Client: The target is an EthD domain-containing protein, with this sequence: MPLKLWISREEEAEIPNFKNHEEARKYFKERYGDAFQLSEPFKVDGEQVYSYMYIVDKEKFNEMQKYMEKHNTRLINAGDPETQGFMESYQSILIFEDGRLSITH

The starting binder is this nanobody: QVQLQESGGGLVQAGGSLRLSCTYSGQVDFIFLMGWFRQAPGKERETVATILVSRGGAQYADAVKGRFTISRDNAKDTVYLEMNSLKPEDTAVYYCASLQPVSPYNPKYNWGQGTQVTVSS

This is the structural model for those sequences.
């Protein structure tokens, strides 16, 4: 599979506003398919938030998953040279219950 | 790691104004949101205002809507909280925070040390 690019700031500006989480989820799933995957939901000040990954470098992402399994950790230590490129292998997308979103750049 | 430095707190009379600043440094990429939170004695910490970094939307607690404004200056890596029409019930320690991914799982809040705001009647 060829490498993908992160959603640019210019592309993000064209993303519509959503009424709720499900509307936003469908938008990203339709466009990015299997590269768009749910991580774990969590809470921000009591509000349910859904964290998603847009995987752009599958090989590097798989290396990251092997690293986390090998070290029995869910945290990426940015100071560890072995982790170079891990955080860039996917783009993080938060979607709130009311459809607001934040995409890391 | 993001490092957060708050400034601008102090003592002010009711009806007055203050501007809090939060300068962030270190790994400043990959931030979901920046926010101001506050904790008064004997109370739980509560959200005051947040701003989404990528799309710029701000959210406010009901108690501060119309009086407080959160804004971000990318050139200075600084988030502001403009507080107007201050009331004694706004008295609290105010914390700046950032929310960042640290893995594909749960993102993590990073917190400043807090700055005291005291509003006298």
């Amino acid at each position: 599979m060829p490498l993908k690019l992160w959603i640019s700031r210019e592309e993000e500006a064209e993303i519509p506003n959503f009424k709720n989480h499900e509307e936003a989820r469908k938008y990203f799933k339709e466009r990015y398919g299997d590269a768009f995957q749910l991580s774990e939901p969590f809470k921000v000040d009591g509000e349910q938030v859904y964290s998603y990954m847009y995987i752009v470098d599958k090989e590097k992402f798989n290396e990251m998953q092997k690293y986390m399994e090998k070290h029995n950790t869910r945290l990426i230590n940015a100071g560890d040279p072995e982790t170079q490129g891990f955080m860039e292998s996917y783009q993080s997308i938060l979607i709130f219950e009311d459809g607001r979103l934040s995409i890391t750049h | 790691q993001v490092q957060l430095q708050e400034s601008g707190g102090g003592l002010v009379q009711a009806g007055g104004s203050l501007r809090l600043s939060c300068t962030y440094s270190g790994q400043v990429d990959f931030i979901f949101l920046m926010g101001w939170f506050r904790q008064a004695p004997g109370k739980e910490r509560e959200t005051v205002a947040t701003i989404l970094v990528s799309r710029g939307g701000a959210q406010y607690a009901d108690a501060v809507k119309g009086r407080f404004t959160i804004s971000r200056d990318n050139a200075k890596d600084t988030v502001y909280l403009e507080m107007n029409s201050l009331k004694p019930e706004d008295t609290a320690v105010y914390y700046c925070a950032s929310l960042q991914p640290v893995s594909p799982y749960n993102p993590k809040y990073n917190w400043g040390q807090g700055t005291q705001v005291t509003v006298s009647s």

Consultant: Every structure and outcome here is a computer prediction of binding, with no measurement behind it.

Client: Numbering sequentially along each chain, the first edit to the binder is L52F. What happens?

Consultant: Leu52, in CDR2, rests against the target's Phe96 and Arg100. The design ranks worse, so the starting sequence remains the baseline. No reliable pose emerges, but a rigid aromatic ring may be too bulky for this spot.

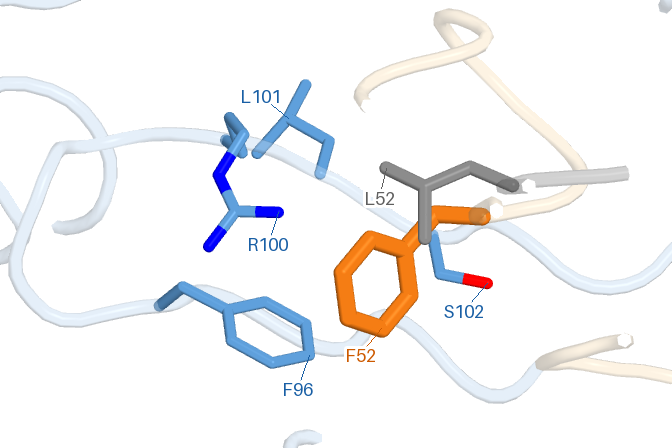
L52F is shown with the old side chain in gray, the new one in orange, and target residues Phe96, Arg100, Leu101 and Ser102 in blue. These views use one predicted model apiece and draw its polar contacts as dashes; some don't hold up in repeat predictions, and the text doesn't count them.

Client: What about F32E, in CDR1?

Consultant: Phe32 lies against the target's Ser92, Leu94, Ser102 and Thr104, and its backbone hydrogen-bonds to Ser102. Glutamate ranks far worse, and the binder cannot be placed with confidence. Burying a negative charge beside the target's Leu94 is probably costly.

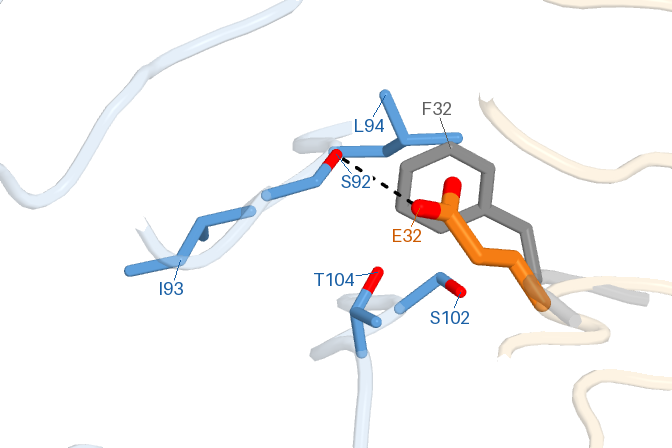
F32E is shown with target residues Ser92, Leu94, Ser102 and Thr104.

Client: How does F30S/P107L fare?

Consultant: Phe30 in CDR1 touches the target's Trp6, Thr104 and His105, while Pro107 in CDR3 touches its Phe42. The pair ranks better and becomes the baseline. Ser30 keeps only the Thr104 contact, and Leu107 still meets Phe42. Elsewhere, the binder's Asp29 gains a salt bridge to target Arg9 and a backbone-to-backbone hydrogen bond with His105, and binder Ser54 gains a hydrogen bond to target Ser102. A smaller residue may let CDR1 settle closer, or leucine may cover Phe42 better; neither edit can be credited alone.

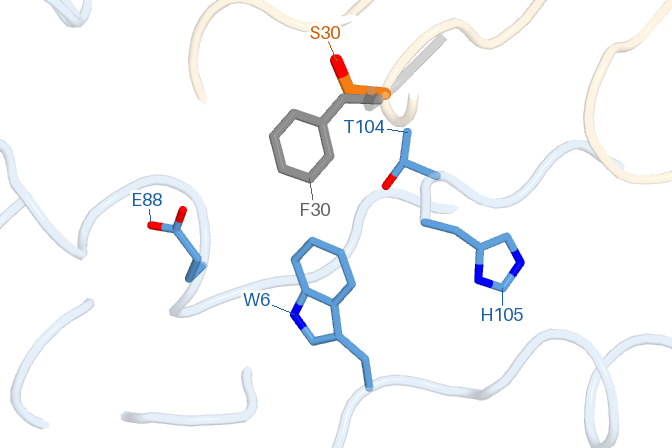
F30S is shown with target residues Trp6, Thr104 and His105.

Client: On that baseline, what does S103M do?

Consultant: Ser103 in CDR3 hydrogen-bonds to the backbone of the target's Arg74, touches Ile76, and bonds through its own backbone to Tyr90. With methionine the design ranks far worse and has no dependable pose. The longer side chain cannot replace the hydroxyl's hydrogen bond, and it may crowd the loop.

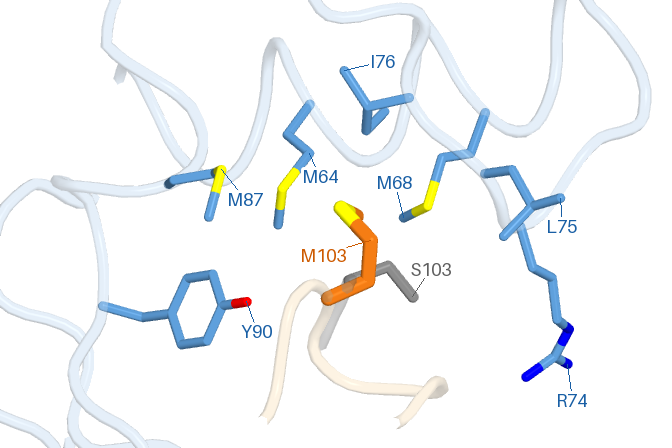
S103M is shown with target residues Arg74, Ile76 and Tyr90.

Client: And D29W/Y105E?

Consultant: Asp29 in CDR1 has those links to the target's Arg9 and His105. Tyr105 in CDR3 lies against target Met53, Met68 and Arg74 and hydrogen-bonds to Gln65. This design ranks worse, with its placement uncertain. Tryptophan may be too large, or glutamate may suit the methionines poorly, but the effects cannot be separated.

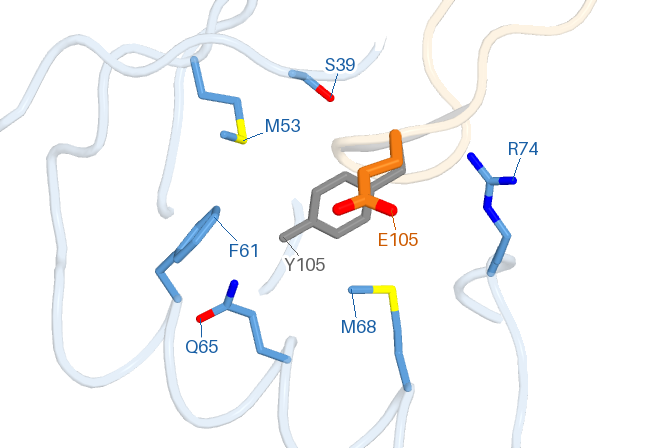
Y105E is shown with target residues Met53, Gln65, Met68 and Arg74.

Client: What comes of L52K/Y105R?

Consultant: Leu52 sits on the target's Phe96 and Arg100, and Tyr105 on its Met53, Met68 and Arg74, with the bond to Gln65. The result ranks far worse, and there is no trustworthy pose to inspect. Each edit brings a positive charge to a partly nonpolar patch that already holds an arginine, which could be unfavorable at both sites.

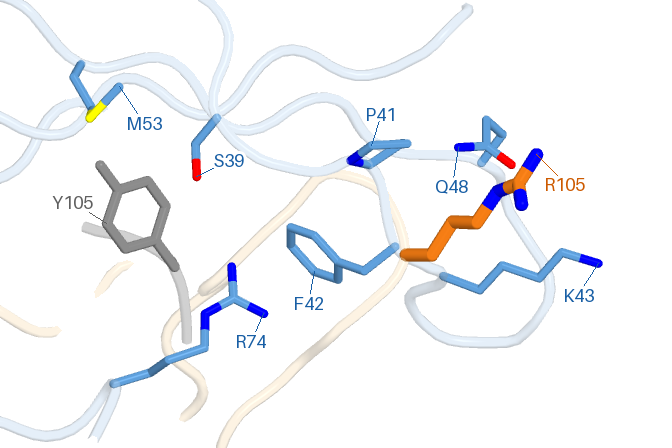
Y105R is shown with the variant laid onto the earlier design's pose, near target residues Ser39, Phe42, Met53 and Arg74.

Client: What about Y105R alone?

Consultant: This replaces the same tyrosine beside the target's methionines and leaves binder Leu52 in place. It ranks worse, though by less than the pair, suggesting that L52K adds harm of its own. Arg105 makes just a backbone hydrogen bond to target Arg74, and the neighboring Pro104 trades target Phe61 for Met68. Losing the ring's packing is the likely cost.

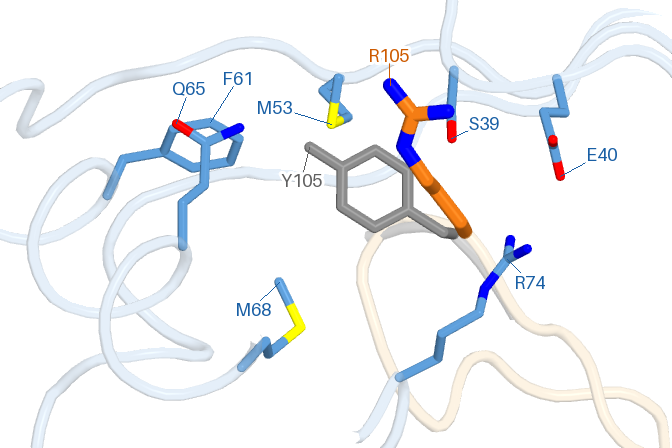
Y105R is shown with target residues Met53, Phe61, Gln65, Met68 and Arg74.

Client: How does L107I compare?

Consultant: Leu107 leans on the target's Phe42. Isoleucine ranks about the same, so the baseline keeps leucine. Ile107 still meets Phe42, which binder Phe32 now touches too. Binder Asp29 loses its links to target Arg9 and His105, and Phe32 loses its backbone bond to target Ser102. Either branched side chain seems adequate, though the contacts don't explain why those losses cost so little.

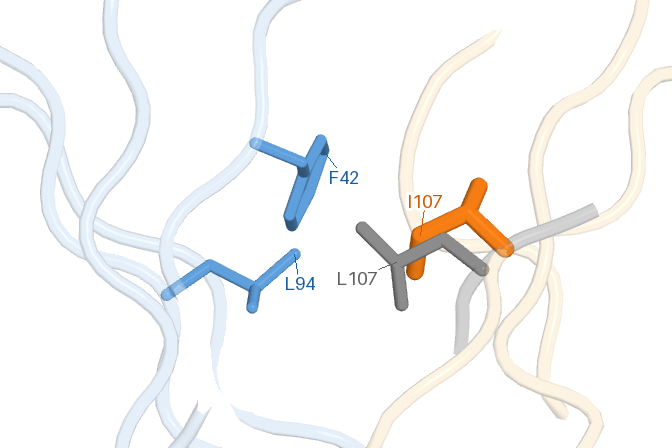
L107I is shown with target residues Phe42 and Leu94.

Client: What happens with F32E/R55G?

Consultant: Phe32 touches the target's Leu94 and Ser102. Arg55, in CDR2, hydrogen-bonds to target Asn17 and the backbones of Glu12, Ile15 and Pro16, while lying against Glu12, Ile15 and Leu101. The design ranks far worse and yields no reliable pose. F32E already does comparable damage alone on the starting sequence, so this says little about the glycine.

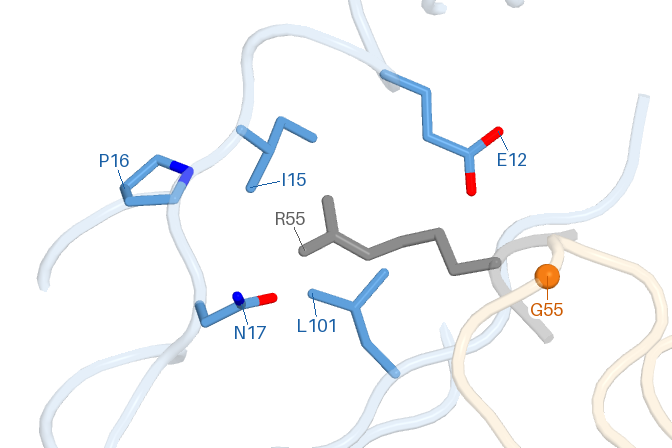
R55G is shown with the variant laid onto the earlier design's pose, near target residues Glu12, Ile15, Pro16, Asn17 and Leu101.

Client: And F32T/Y105Q?

Consultant: The Phe32 ring covers the target's Leu94 and Ser102, and the Tyr105 ring its Met53, Met68 and Arg74. Together these edits rank far worse, leaving the binder's position unresolved. Smaller, polar side chains probably give up nonpolar packing, although the share due to each is unknown.

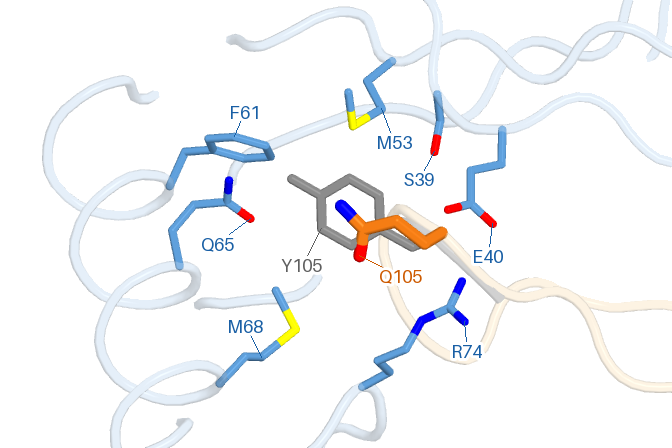
Y105Q is shown with target residues Met53, Gln65, Met68 and Arg74.

Client: What does S103R do?

Consultant: Ser103 sits by the target's Ile76, bonded to Tyr90 and the Arg74 backbone. Arginine ranks far worse, again without a credible pose. Since neutral methionine and charged arginine fare alike, limited room is a plausible common cause.

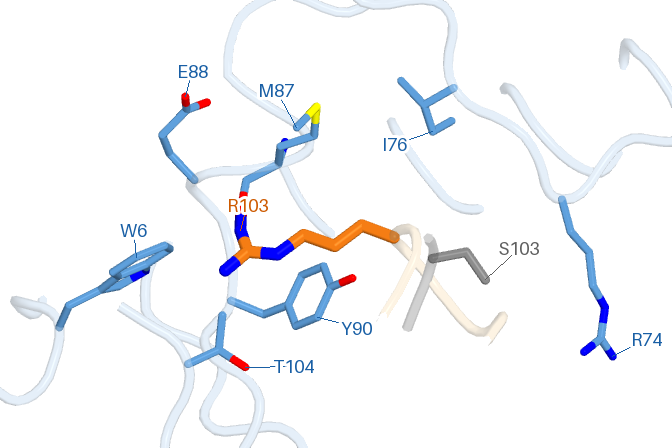
S103R is shown with target residues Arg74, Ile76, Met87 and Tyr90.

Client: How about F32L?

Consultant: In the baseline, Phe32 contacts the target's Leu94 and Ser102, with a backbone bond to the latter. Leucine ranks far better and is carried forward. Leu32 keeps those contacts and also reaches target Ser92, Ile103 and Thr104, while binder Leu52 picks up target Leu101. A branched nonpolar side chain apparently fits these strands more closely than a flat ring, without the burial penalty expected for glutamate.

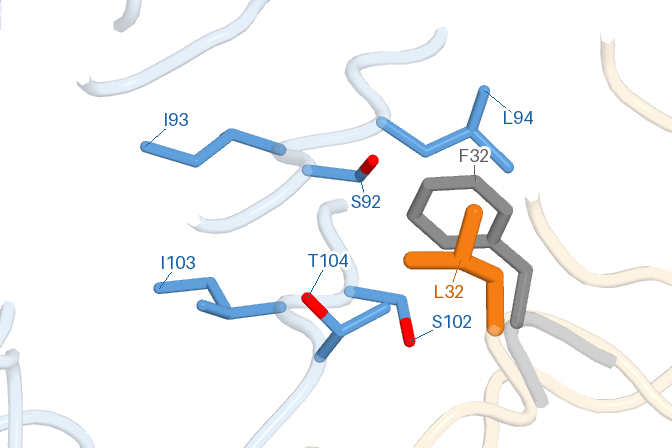
F32L is shown with target residues Ser92, Leu94, Ser102, Ile103 and Thr104.

Client: What is the effect of Y105W?

Consultant: Tyr105 still rests on the target's Met53, Met68 and Arg74 and bonds to Gln65. The ranking is essentially unchanged, and tyrosine stays. Trp105 touches all of those plus target Ser39 and Phe61, with a backbone bond to Arg74 but no hydrogen bond to Gln65. Binder Pro101 also gains target Ser92. There seems to be room for a larger ring, but the wider contact brings no predicted gain in binding.

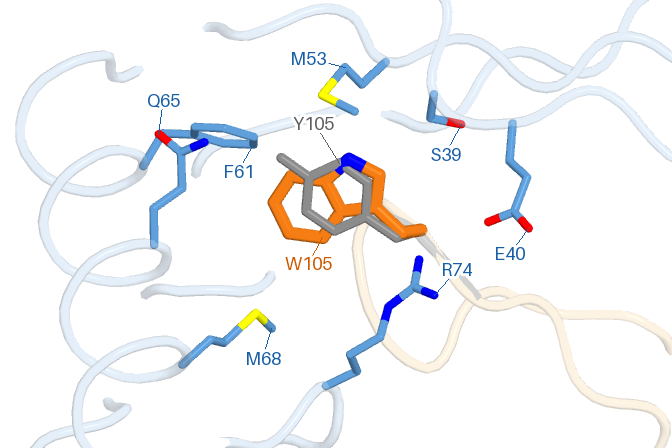
Y105W is shown with target residues Ser39, Met53, Phe61, Gln65, Met68 and Arg74.

Client: And R55L?

Consultant: Arg55 bonds to the target's Asn17 and the backbones of Glu12, Ile15 and Pro16, and also touches Leu101. This design ranks worse. Leu55 keeps contact with Glu12 and Leu101 but makes none of those hydrogen bonds. Binder Ser54 gains packing and a backbone bond with target Ser102, apparently too little to compensate. The target's exposed backbone carbonyls probably favor arginine's long reach and hydrogen-bond donors.

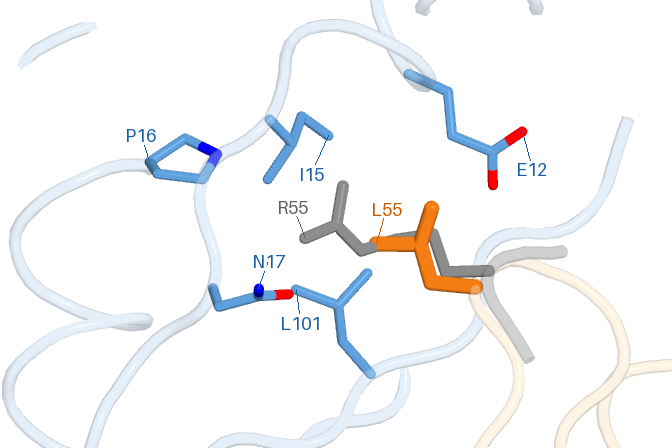
R55L is shown with target residues Glu12, Ile15, Pro16, Asn17 and Leu101.

Client: What about P104L/Y105L?

Consultant: Pro104 nestles among the target's Met53, Phe61, Met64 and Tyr90, with a backbone bond to Ser39, while Tyr105 covers Met53, Met68 and Arg74. The pair ranks far worse. The loop rearranges, with Leu105 taking proline's former pocket and Leu104 moving against target Met64, Met68, Arg74, Ile76, Phe86 and Met87. New backbone bonds form to Arg74 and Tyr90, but the Ser39 bond goes, binder Asp29 loses target Arg9 and His105, and binder Leu32 loses Ser92. Proline's rigidity may hold a loop shape that suits the whole interface, though either edit could be responsible.

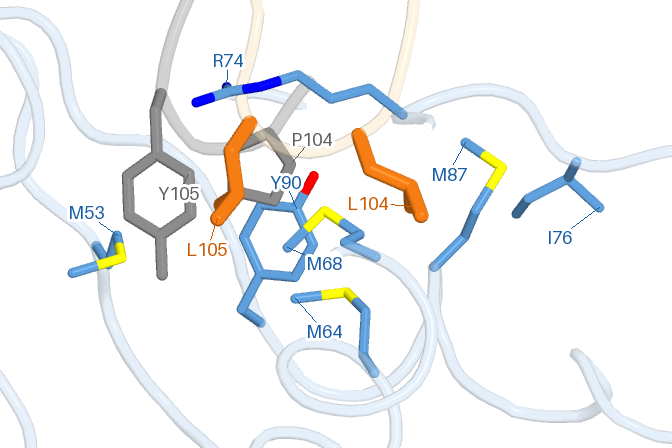
P104L/Y105L is shown with the old binder laid onto the new pose, among target residues Met53, Met64, Met68, Arg74 and Tyr90.

Client: How does D29G do?

Consultant: Asp29 forms the salt bridge with target Arg9, touches His105 and pairs with its backbone. Glycine ranks better and joins the baseline. Gly29 keeps only the backbone bond, and binder Ser54 loses its hydrogen bond to target Ser102. These contacts don't explain the gain; perhaps glycine lets CDR1 make the backbone pairing with less strain.

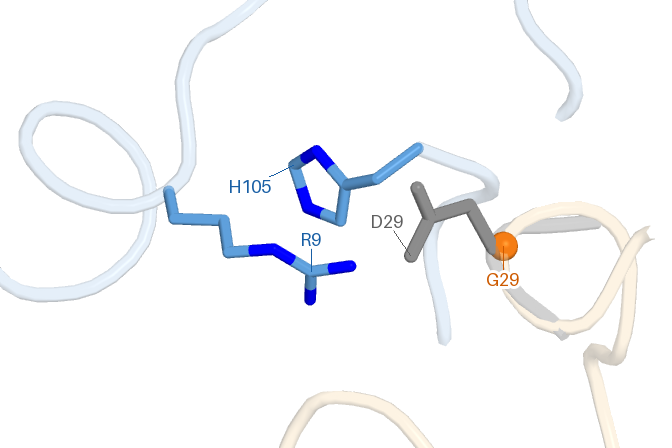
D29G is shown with target residues Arg9 and His105.

Client: What does Y105F change?

Consultant: Tyr105 bonds to the target's Gln65 while its ring meets Met53, Met68 and Arg74. The design ranks about level with the baseline, which is kept. Phe105 retains Met68 and Arg74, and binder Pro101 gains target Met87. The hydroxyl looks dispensable, so the ring is probably what matters.

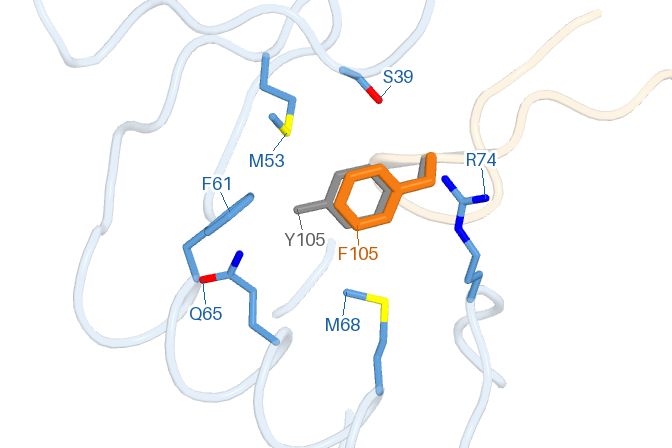
Y105F is shown with target residues Met53, Gln65, Met68 and Arg74.

Client: And L52S?

Consultant: Leu52 lies against the target's Phe96, Arg100 and Leu101. Serine ranks worse. Ser52 hydrogen-bonds to target Ser102 and the Leu101 backbone instead. The binder's Leu33 and Pro101 gain target Phe96 and Met87 respectively, while its Arg55 loses Leu101. The new hydrogen bonds seem not to repay the lost nonpolar packing.

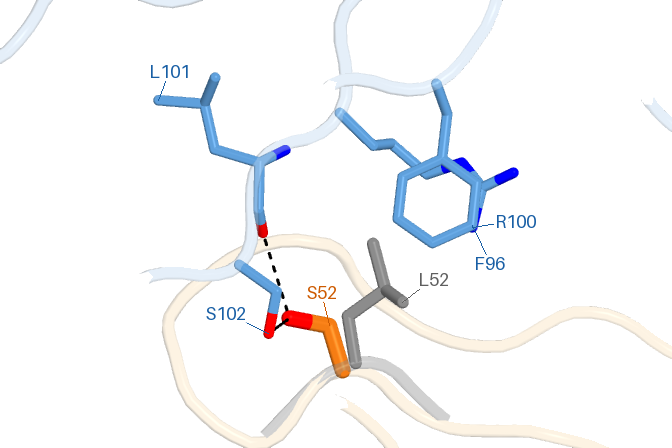
L52S is shown with target residues Phe96, Arg100, Leu101 and Ser102.

Client: Which design is best overall?

Consultant: The one carrying D29G/F30S/F32L/P107L, which ranks far better than the start and has a confidently predicted interface. Its sequence is: QVQLQESGGGLVQAGGSLRLSCTYSGQVGSILLMGWFRQAPGKERETVATILVSRGGAQYADAVKGRFTISRDNAKDTVYLEMNSLKPEDTAVYYCASLQPVSPYNLKYNWGQGTQVTVSS

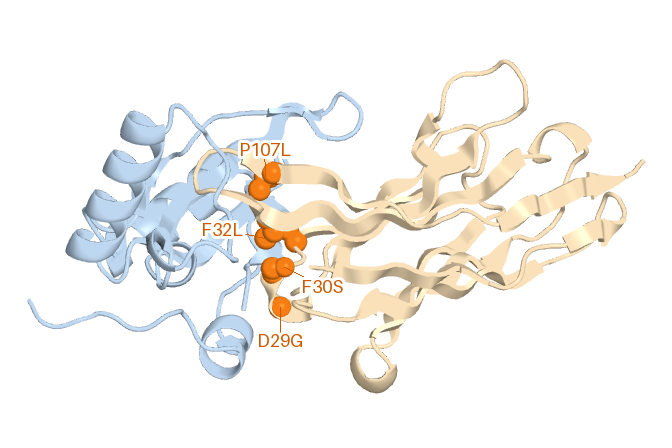
The whole final complex is shown with the target in pale blue, the binder in pale orange, and the side chains that differ from the start as orange spheres.

Client: So what does this target want from a binder?

Consultant: The predictions favor medium-sized nonpolar side chains against its strands: binder Leu32 by target Leu94 and Ser102, Leu52 by target Phe96 and Arg100, and leucine or isoleucine at 107 by target Phe42. Leu32 gives the clearest gain from a single edit.

They also favor hydrogen bonds to the target's backbone, from binder Arg55 to the stretch from Glu12 to Pro16, from a small Ser103 to Arg74, and from Gly29 to His105, where a salt bridge appears unnecessary. Near the target's methionines, they favor an aromatic ring at binder position 105, with tyrosine, phenylalanine and tryptophan ranking alike. Binder Pro104 and Ser30 are worth keeping, although the evidence for each comes only from paired edits.

The predictions argue against charge at binder positions 32, 52 and 105, phenylalanine or serine at 52, long side chains at 103, and giving up arginine's hydrogen bonds at 55.